# Reading an Antibody Interface on a PadR Family Regulator

The target is a PadR family transcriptional regulator from Halobacteria.

Target sequence: MFELTGFQRDLLYVIASLDRPSGQAVKELFEEDVGEVNHGRLYPNLDTLVNRSLVSKGQLDRRTNYYEITEEGLELLRERRAWENRMVEFLD

Starting antibody Fv, with residues numbered sequentially along each chain: VH: QVQLVQSEAEVKKPGSSVKVSCKASGGTFENYVISWVRQAPGQGLEWMGGIYTNNGETNYAQKFQGRVTITADKSTSTAYMELSSLRSEDTAVYYCARHFQLKRRSSGVRFTYWGQGTLVTVSS VL: DIQMTQSPSSLSASVGDRVTITCRASQSISSFLNWYQQKPGKAPKLLIYAASSLQSGVPSRFSGSGSGTDFTLTISSLQPEDFATYYCQQYYTYPLTFGQGTKVEIK

Folding the sequences together gives this model.
């Protein structure tokens, strides 16, 4: 069951694509491809992904956290892509 | 927002070296490649090499291998390009530009932010 | 190295014209191709990435197409601010390489 919002799923893809990004790096790539996002929207949704064990959070330095997709997060993305492929197979 | 600000124009003699800086501001200094691209007067664009900001790995075009050194300083968010054994044909505008380095792919290479360019003139 | 050949090397056109610039790679590069616009004294500006994706903030009169070895940049209705030099650039493999450029001039 896919219970993430579209925004949360987009964040999960962005995190998966980068090498242990900080929240600011996630924001920067998201804004390049998808659209502007502010701190007040970004960080609560990153926290949601962490709380659901789709993303782990660690420390880059004494002031900066990094994010990394978990195996559970990867499996969610695999399931979503499989579902999308079935739904819009005609795009192939 | 995100800006790449380069050092000022330089005039150099043949046989000398030049070091051009590229300071990034308004964003992070991680998960990017900072590339250097030059343009001789009236000519096209030529990629020289780049550096991955996370680990300092470099990749150079064969033409410049042995003459170019690209470095980065995370603490100042600055990349540098040094070109040695200068010749008159090295007269060009030198640009820095950046792109995201995606984990497993070249598909993220697009230069959305460029420095303003640094003219290096090599004359006797 | 992958050579990128643009044609024409220059063209003259009037405001409102449809302009087509082609770029040919010396081997297949899939869709790993960007288009840039450059005005005199300025850094290049990204227009199109991944052969056909329009960069944010770029007017919709610009479009890109193609895959493999043959690529096209189209300006559907040329505007005064579009007089510039255009470059294709492959990123399929290193070294990254650019086409020689196409200068679009006022007729």
């Amino acid at each position: 069951m896919f219970e993430l919002t579209g925004f949360q799923r987009d964040l999960l893809y962005v995190i998966a694509s980068l090498d242990r990004p900080s929240g600011q790096a996630v924001k920067e790539l998201f804004e390049e491809d998808v659209g502007e996002v502010n701190h007040g929207r970004l960080y609560p949704n990153l926290d949601t992904l962490v709380n659901r064990s789709l993303v782990s959070k660690g420390q880059l330095d004494r002031r900066t956290n990094y994010y990394e997709i978990t195996e559970e997060g990867l499996e969610l993305l695999r399931e979503r892509r499989a579902w999308e492929n079935r739904m819009v197979e005609f795009l192939d | 927002q995100v800006q790449l600000v380069q050092s000022e124009a330089e005039v150099k003699k043949p046989g000398s070296s030049v070091k051009v800086s590229c300071k990034a501001s308004g964003g992070t200094f991680e998960n990017y490649v900072i590339s250097w691209v030059r343009q001789a007067p009236g000519q096209g664009l030529e990629w020289m090499g780049g550096i991955y900001t996370n680990n300092g790995e470099t990749n150079y075009a064969q033409k410049f291998q042995g003459r170019v050194t690209i470095t980065a300083d995370k603490s100042t968010s600055t990349a540098y390009m040094e070109l040695s054994s200068l010749r008159s044909e090295d007269t060009a505008v030198y640009y820095c530009a950046r792109h995201f380095q995606l984990k497993r792919r070249s598909s993220g290479v697009r230069f959305t932010y460029w420095g303003q360019g640094t003219l290096v003139t090599v004359s006797s | 190295d992958i050579q990128m050949t643009q044609s024409p090397s220059s063209l003259s056109a009037s405001v409102g014209d449809r302009v087509t610039i082609t770029c040919r790679a010396s081997q297949s590069i899939s869709s790993f191709l960007n288009w840039y616009q450059q005005k005199p004294g300025k850094a290049p500006k990204l227009l199109i990435y991944a052969a056909s994706s329009l960069q944010s903030g770029v007017p919709s009169r610009f479009s890109g197409s193609g895959s493999g070895t043959d690529f096209t940049l189209t300006i559907s209705s040329l505007q005064p601010e579009d007089f510039a030099t255009y470059y294709c650039q492959q990123y399929y493999t290193y070294p990254l390489t650019f086409g020689q450029g196409t200068k679009v001039e006022i007729k």

Every structure and outcome below is computed: a structure prediction model's judgement of the interface, not a laboratory assay, decided whether a change counted as better or worse.

## Trial 1: heavy-chain K103F

This trial replaced K103, in CDR-H3 of the heavy chain, with phenylalanine. The modelled interface deteriorated, so the starting design remained the template. K103 had used its side chain to hydrogen-bond to the backbone of target A16, its own backbone to pair with that of target S17, and its length to pack against target S17 and L18. F103 kept the backbone pairing and packed on target L18 and D19, but the bond to A16 was gone. Heavy-chain N54 also lost its hydrogen bond to target D19, while heavy-chain T112 gained packing on target E32. A likely reason is that phenylalanine, lacking a charged or polar group, cannot replace lysine's hydrogen bond.

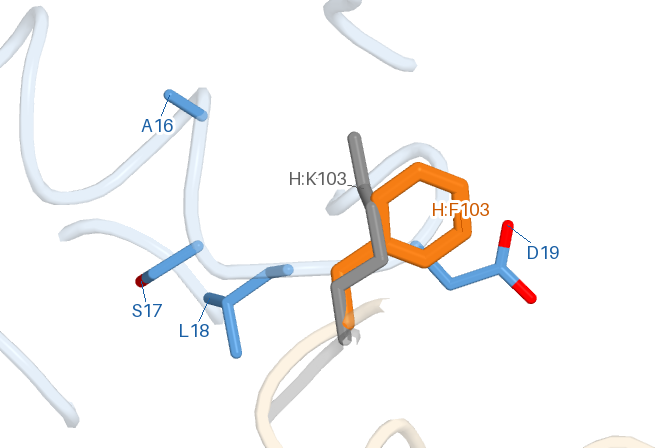
Close-up of heavy-chain K103F with target A16, S17, L18 and D19; the old side chain is gray, the new one orange and the target's residues blue. These views use one predicted model apiece and draw its polar contacts as dashes; a bond that most other predictions lack is treated as absent in the text.

## Trial 2: heavy-chain T112I

At position 112, late in CDR-H3, threonine gave way to isoleucine. Computed binding went up, and the variant became the new template. T112 had hydrogen-bonded to target E32; I112 gave up that bond and packed against the same residue instead. Nearby, heavy-chain F100 added contact with target L18. The gain may reflect isoleucine's larger nonpolar surface, which seems to have been worth more here than threonine's single hydrogen bond.

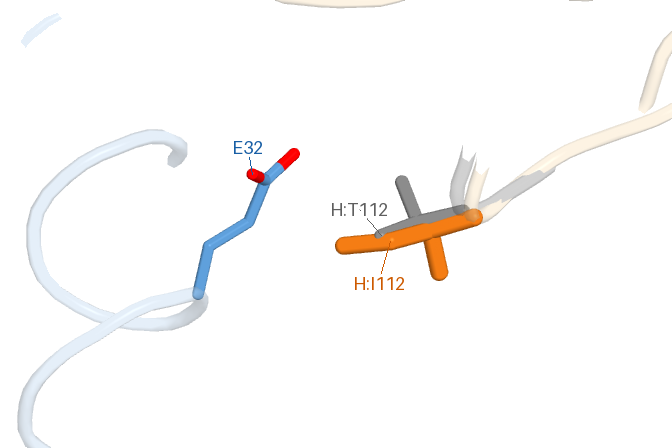
Close-up of heavy-chain T112I beside target E32.

## Trial 3: heavy-chain Q101L

Q101, also in CDR-H3, was changed to leucine. Predicted binding was much weaker, and the T112I template stayed in place. The residue had little to lose directly: Q101 only grazed target S17 and L18, and L101 only grazed L18. The one clear loss lay elsewhere, where heavy-chain N54 no longer hydrogen-bonded to target D19. That loss may have contributed, but the contacts do not account for so large a drop.

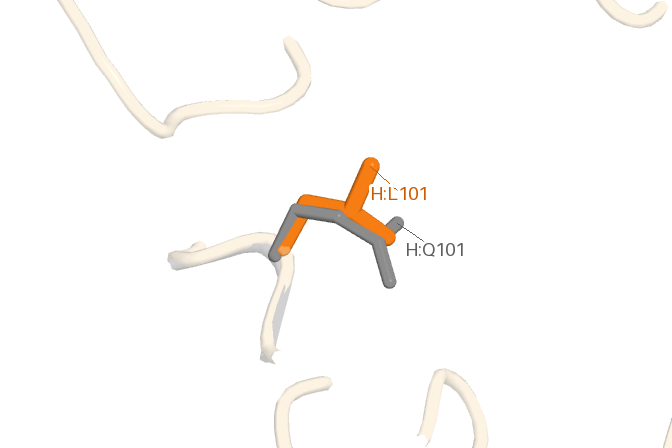
Close-up of heavy-chain Q101L, with no target residue close enough to be drawn.

## Trial 4: heavy-chain N31H, Q101L and G108N

Three heavy-chain substitutions were combined: N31H in CDR-H1, with Q101L and G108N in CDR-H3. Together they were predicted to boost binding, and the triple variant became the template. N31 had packed on target L18 and hydrogen-bonded to the backbone of target D19; H31 packed on target P21 and A25 instead. L101 still only skimmed target L18, while N108 lightly touched target L29, where G108 had made no lasting contact.

Around them, heavy-chain V2 and Y32 gained packing on target E28. Heavy-chain T28 moved its packing from target E28 to A25, and heavy-chain E30 lost its side-chain hydrogen bond to target S22 and its packing on A25. Q101L had done badly alone, so its partners, or the combination, probably matter more, but this trial cannot divide the credit.

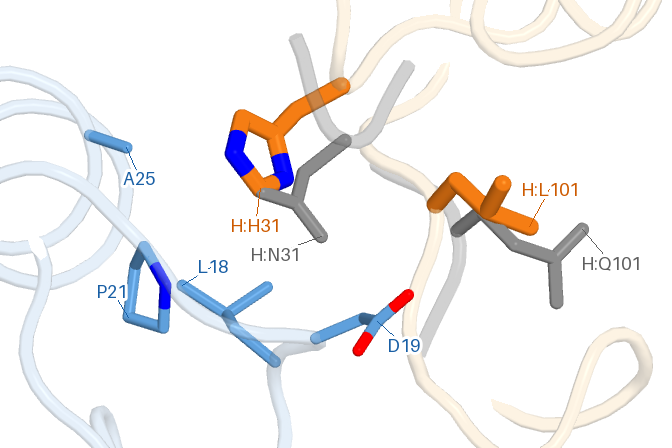
Close-up of heavy-chain N31H and Q101L with target L18, D19, P21 and A25.

## Trial 5: heavy-chain Y32W, F100G and L102D

The next set joined Y32W in CDR-H1 to F100G and L102D in CDR-H3. Computed binding went down sharply, and the template was unchanged. In it, Y32 hydrogen-bonded to and packed on target E28, F100 packed on target L18, A25, E28 and L29, and L102 packed on target S17. The model could not place the variant reliably, so its new contacts cannot be read. Replacing two nonpolar side chains with glycine and a charged aspartate plausibly stripped away greasy surface, though the three effects cannot be separated.

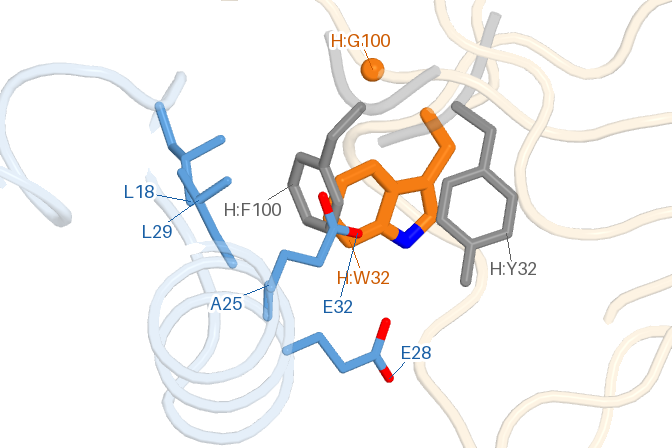
Close-up of heavy-chain F100G and Y32W with target L18, A25, E28, L29 and E32.

## Trial 6: heavy-chain F100N

Here F100 alone became asparagine. The modelled interface deteriorated severely, and the template held. F100 sits in CDR-H3 against target L18, A25, E28 and L29, a largely nonpolar patch with a glutamate beside it. No dependable position was predicted for the variant. Asparagine is smaller and polar, so it probably cannot fill the place of the aromatic ring.

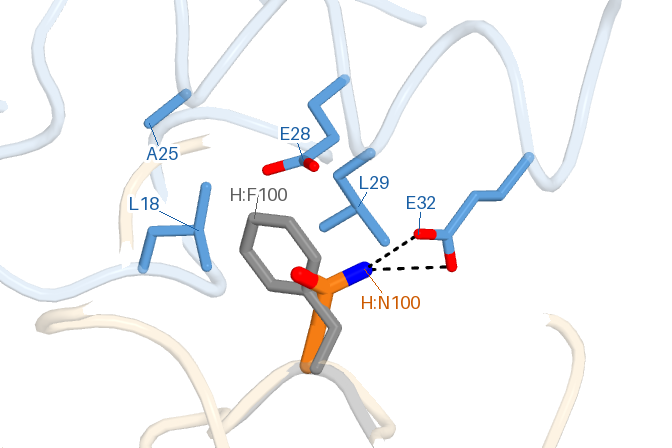
Close-up of heavy-chain F100N with target L18, A25, E28, L29 and E32.

## Trial 7: heavy-chain V33I and R105S, light-chain S30G

This trial paired heavy-chain V33I in CDR-H1 and R105S in CDR-H3 with light-chain S30G in CDR-L1. The set was predicted to diminish binding strongly, so the template was retained. None of the three positions made steady contact with the target before or after. The visible changes were indirect: heavy-chain F100 exchanged packing on target A25 for packing on E32, L102 left target S17, and K103 lost its hydrogen bond to the backbone of target A16. These shifts fit a disturbed CDR-H3, but do not show which substitution caused it.

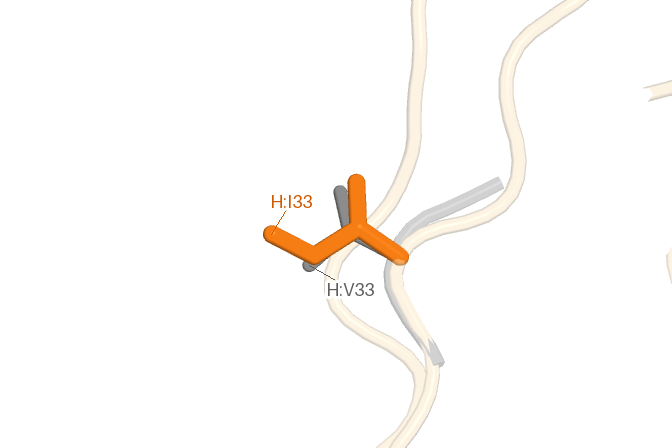
Close-up of heavy-chain V33I, with no target residue close enough to be drawn.

## Trial 8: heavy-chain T28I

In CDR-H1, T28 was exchanged for isoleucine. Predicted binding was far weaker, and the template did not change. T28 had been closely engaged, hydrogen-bonding to target E28 through both its backbone and its side chain while packing on target Q24 and A25. The variant's placement was too uncertain to interpret. Isoleucine has no side-chain hydroxyl, so the loss of that hydrogen bond to a charged residue is a reasonable explanation.

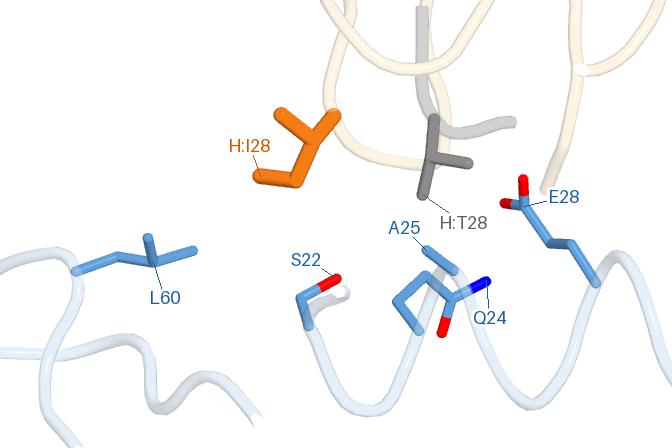
Close-up of heavy-chain T28I with target S22, Q24, A25, E28 and L60.

## Trial 9: heavy-chain F100Y

F100 was next changed to tyrosine, which adds only a hydroxyl. Even so, computed binding fell steeply, and the template stood. Y100 kept all the packing on target L18, A25, E28 and L29 and even gained a hydrogen bond to E28. Its neighbors paid: heavy-chain Y32 lost its packing on target E28, and heavy-chain R98 lost its salt bridge to the same residue. The new polar group may have competed for E28 at the expense of a stronger charge pairing.

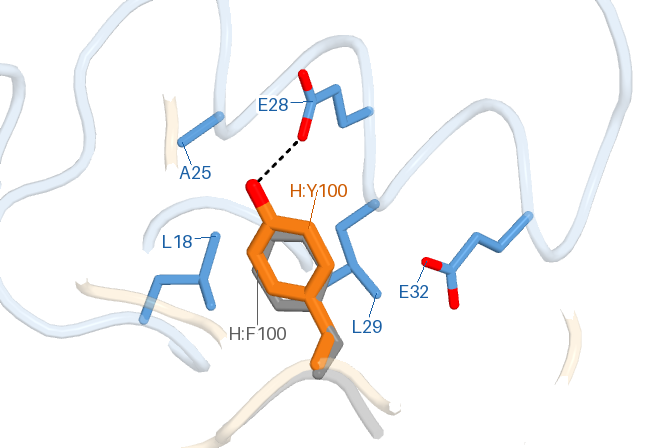
Close-up of heavy-chain F100Y with target L18, A25, E28, L29 and E32.

## Trial 10: heavy-chain Y32P, R98Y and Y113K

Y32P in CDR-H1 was combined with R98Y and Y113K in CDR-H3. The modelled interface became much worse, leaving the template as before. Y32 had hydrogen-bonded to and packed on target E28, R98 had formed salt bridges with target E28 and E32, and Y113 had only brushed E32. The variant had no trustworthy pose. Losing arginine's positive charge opposite two glutamates is a plausible contributor, but the trial does not isolate it.

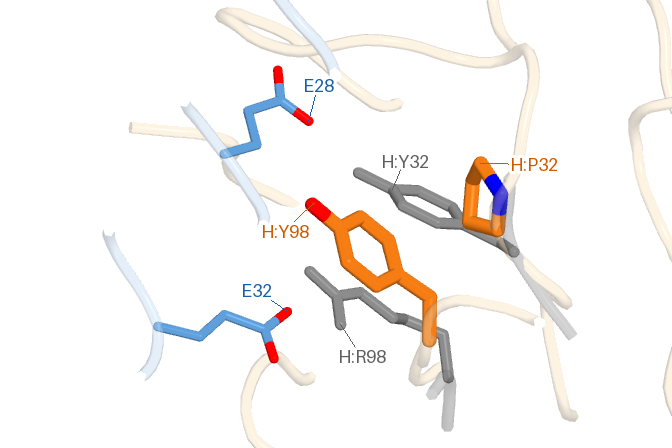
Close-up of heavy-chain R98Y and Y32P with target E28 and E32.

## Trial 11: heavy-chain N108W

N108, in CDR-H3, was replaced by tryptophan. This was predicted to diminish binding greatly, and the template was kept. N108 had made slight contact with target L29; W108 made equally slight contact with target D33. Meanwhile, heavy-chain F100 gave up packing on target A25 and took up packing on E32. The much larger side chain thus gained no firm hold of its own, and its bulk may have pushed the loop out of place.

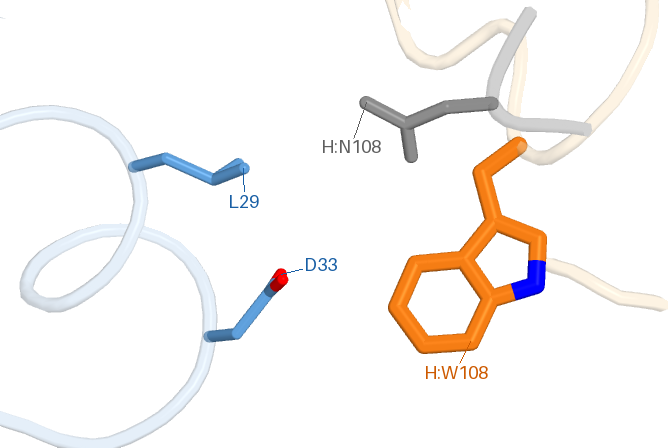
Close-up of heavy-chain N108W with target L29 and D33.

## Trial 12: heavy-chain R110S

Serine took the place of R110 in CDR-H3. Predicted binding weakened drastically, and the template remained. R110 had formed a salt bridge with target D33, whereas S110 made no steady contact with the target. Heavy-chain F100 also lost its packing on target A25, and L102 its packing on target S17. The simplest inference is that uncharged serine cannot answer the negative charge of D33.

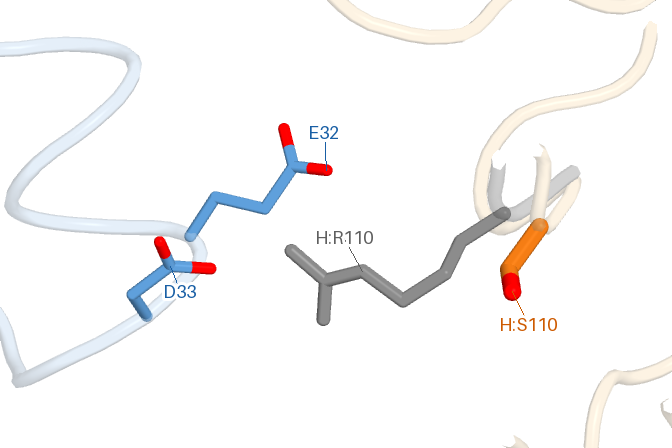
Close-up of heavy-chain R110S with target E32 and D33.

## Trial 13: heavy-chain R98E, K103V and I112Q

Three CDR-H3 positions changed together: R98E, K103V and I112Q. Computed binding dropped heavily, and the template was not replaced. R98 had bridged target E28 and E32; K103 had hydrogen-bonded to the backbone of target A16, paired backbone to backbone with S17, and packed on S17, L18 and D19; I112 had packed on E32. No confident arrangement emerged for the variant. R98E would set a negative charge against two others, a likely source of repulsion, although the share of each substitution is unknown.

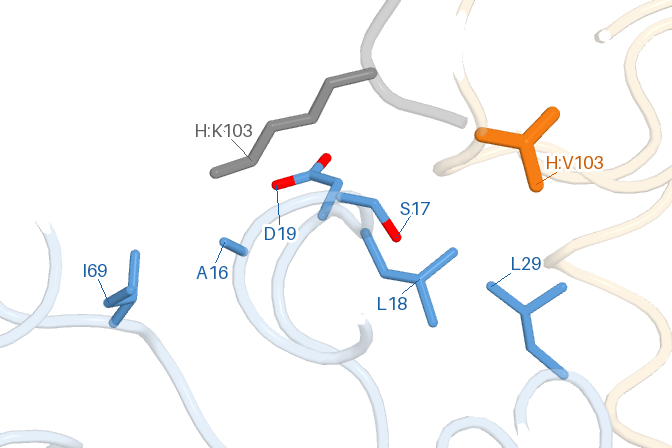
Close-up of heavy-chain K103V, the variant laid onto the earlier design's pose, with target A16, S17, L18, D19, L29 and I69.

## Trial 14: heavy-chain F100W

Tryptophan was tried at position 100 of CDR-H3. The modelled interface was worse, though the decline was less extreme than with asparagine or tyrosine there, and the template persisted. W100 kept F100's packing on target L18, E28 and L29, but traded A25 for packing and a hydrogen bond at E32. Heavy-chain I112 then lost its own packing on E32. Tryptophan is aromatic but larger, so it may have crowded its neighbor.

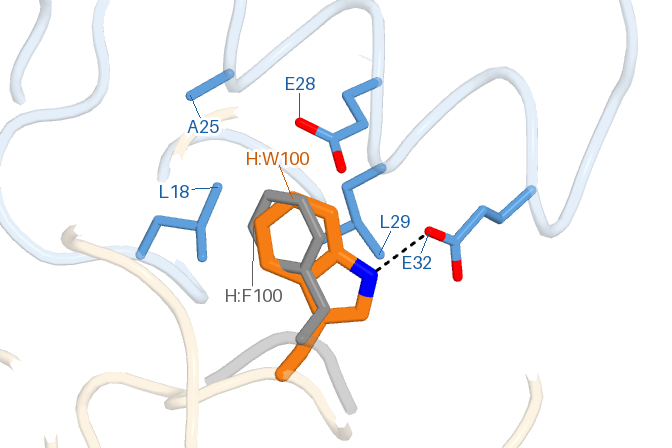
Close-up of heavy-chain F100W with target L18, A25, E28, L29 and E32.

## Trial 15: heavy-chain R110V

R110 was this time changed to valine. Predicted binding was again far weaker, so the template carried on. The salt bridge to target D33 vanished, and V110 made no steady contact. Heavy-chain Y32 lost its packing on target E28, R98 its salt bridge to E28, and K103 its packing on target S17. Valine, like serine, carries no charge, which supports the view that arginine's positive charge matters at this position.

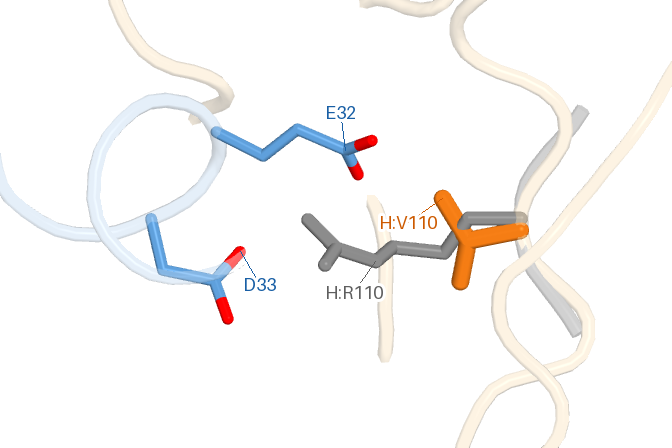
Close-up of heavy-chain R110V with target E32 and D33.

## Trial 16: heavy-chain H31S

H31, in CDR-H1, became serine. The computed interface lost a great deal, and the template survived. H31 had packed on target P21 and A25; S31 merely skirted P21, S22 and A25. Heavy-chain T28 gained a hydrogen bond to and packing on target S22 but left Q24 and A25, V2 lost its packing on target E28, and heavy-chain E30 came close to target D61, which has the same charge. Serine is probably too small to replace histidine's packing.

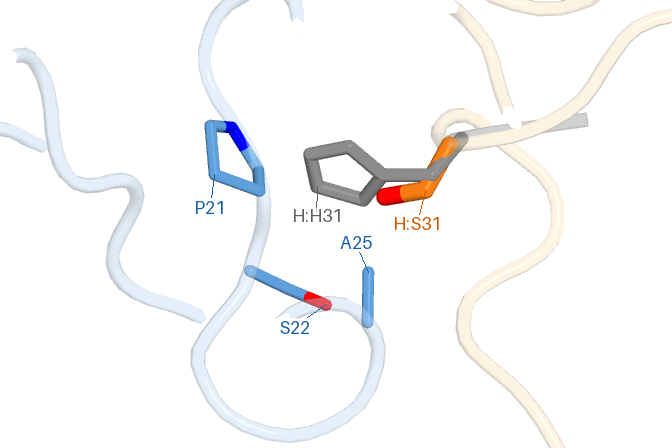
Close-up of heavy-chain H31S, the old binder laid onto the new pose, with target P21, S22 and A25.

## Trial 17: light-chain S56V

The substitution moved to the light chain, where S56 in CDR-L2 became valine. Computed binding improved, and this variant became the template. S56 had made no steady contact with the target, while V56 packed on target D33. Light-chain Y49 gained a hydrogen bond to D33, heavy-chain N108 gained one to target E32, and heavy-chain L102 added packing on target L29. Valine's larger nonpolar side chain may have helped the light chain settle against the target.

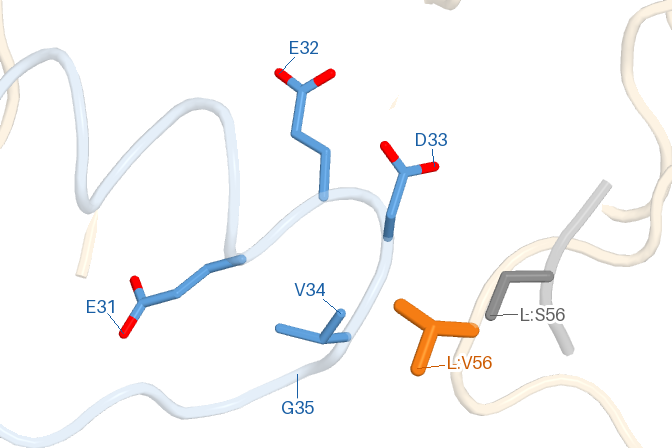
Close-up of light-chain S56V with target E31, E32, D33, V34 and G35.

## Trial 18: heavy-chain H31G

Glycine replaced H31 in CDR-H1. Predicted binding was drastically weaker, and the S56V template was left standing. H31 had packed on target P21 and A25, and the variant could not be positioned with confidence. Glycine has no side chain with which to make that packing, which agrees with the result for serine.

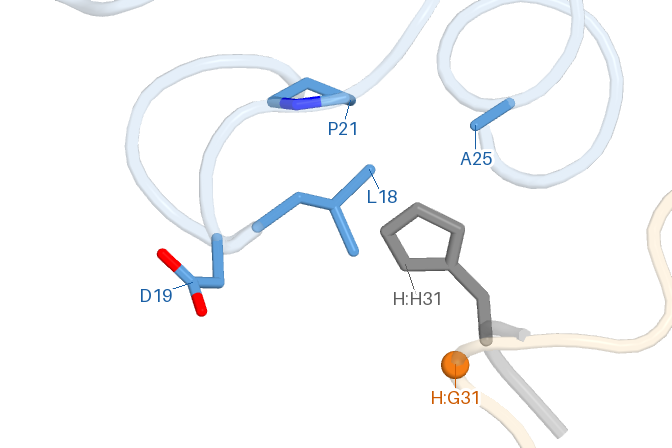
Close-up of heavy-chain H31G, the variant laid onto the earlier design's pose, with target L18, D19, P21 and A25.

## The overall best design

The best design was the template from trial 17. It carries heavy-chain N31H, Q101L, G108N and T112I with light-chain S56V, and its modelled interface is far better than that of the starting antibody.

Final sequence: VH: QVQLVQSEAEVKKPGSSVKVSCKASGGTFEHYVISWVRQAPGQGLEWMGGIYTNNGETNYAQKFQGRVTITADKSTSTAYMELSSLRSEDTAVYYCARHFLLKRRSSNVRFIYWGQGTLVTVSS VL: DIQMTQSPSSLSASVGDRVTITCRASQSISSFLNWYQQKPGKAPKLLIYAASSLQVGVPSRFSGSGSGTDFTLTISSLQPEDFATYYCQQYYTYPLTFGQGTKVEIK

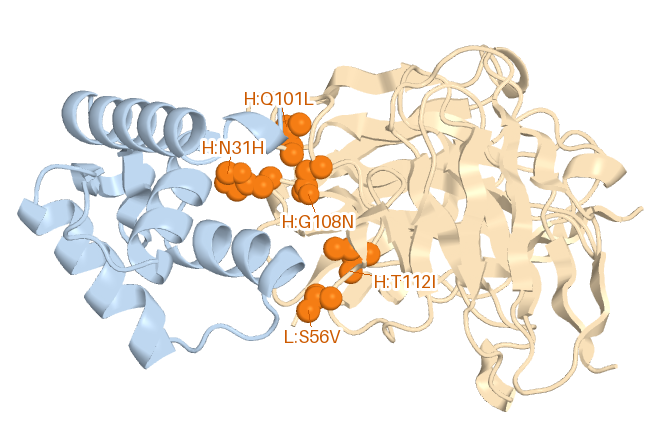
The whole final complex, with the target pale blue, the binder pale orange and the side chains that differ from the start shown as orange spheres.

## What this target wants from a binder

The predictions favor a binder that matches two features of this surface: a nonpolar patch around target L18, A25 and L29, and an acidic stretch formed by E28, E32 and D33.

Heavy-chain position 100 serves the patch, and phenylalanine is the clear preference: asparagine, tyrosine and tryptophan all did worse, so neither aromaticity nor an extra hydrogen bond is enough. Position 110 wants arginine facing the acids, since serine and valine both failed. Arginine at 98 appears to play a similar part, but it was changed only alongside other residues. Lysine at 103 is favored over phenylalanine; valine there was tested only in company.

In CDR-H1, threonine at 28 suits target E28 better than isoleucine. Once the template carried histidine at 31, serine and glycine were poor replacements, although histidine's original benefit arrived with two other substitutions. Tyrosine at 32 makes good contacts, but its own importance was never isolated.

Modest nonpolar side chains can help at the acidic edge, as isoleucine at heavy-chain 112 and valine at light-chain 56 did. Asparagine at heavy-chain 108 is preferred to bulky tryptophan. Leucine at 101 hurt alone and was accepted only in combination, so it should not be treated as a general improvement.

The predictions advise against removing positive charge opposite the acids, shrinking or adding polarity to the side chain at 100, and judging a substitution by its own contacts alone: several of the largest predicted losses came with disturbances among neighboring residues.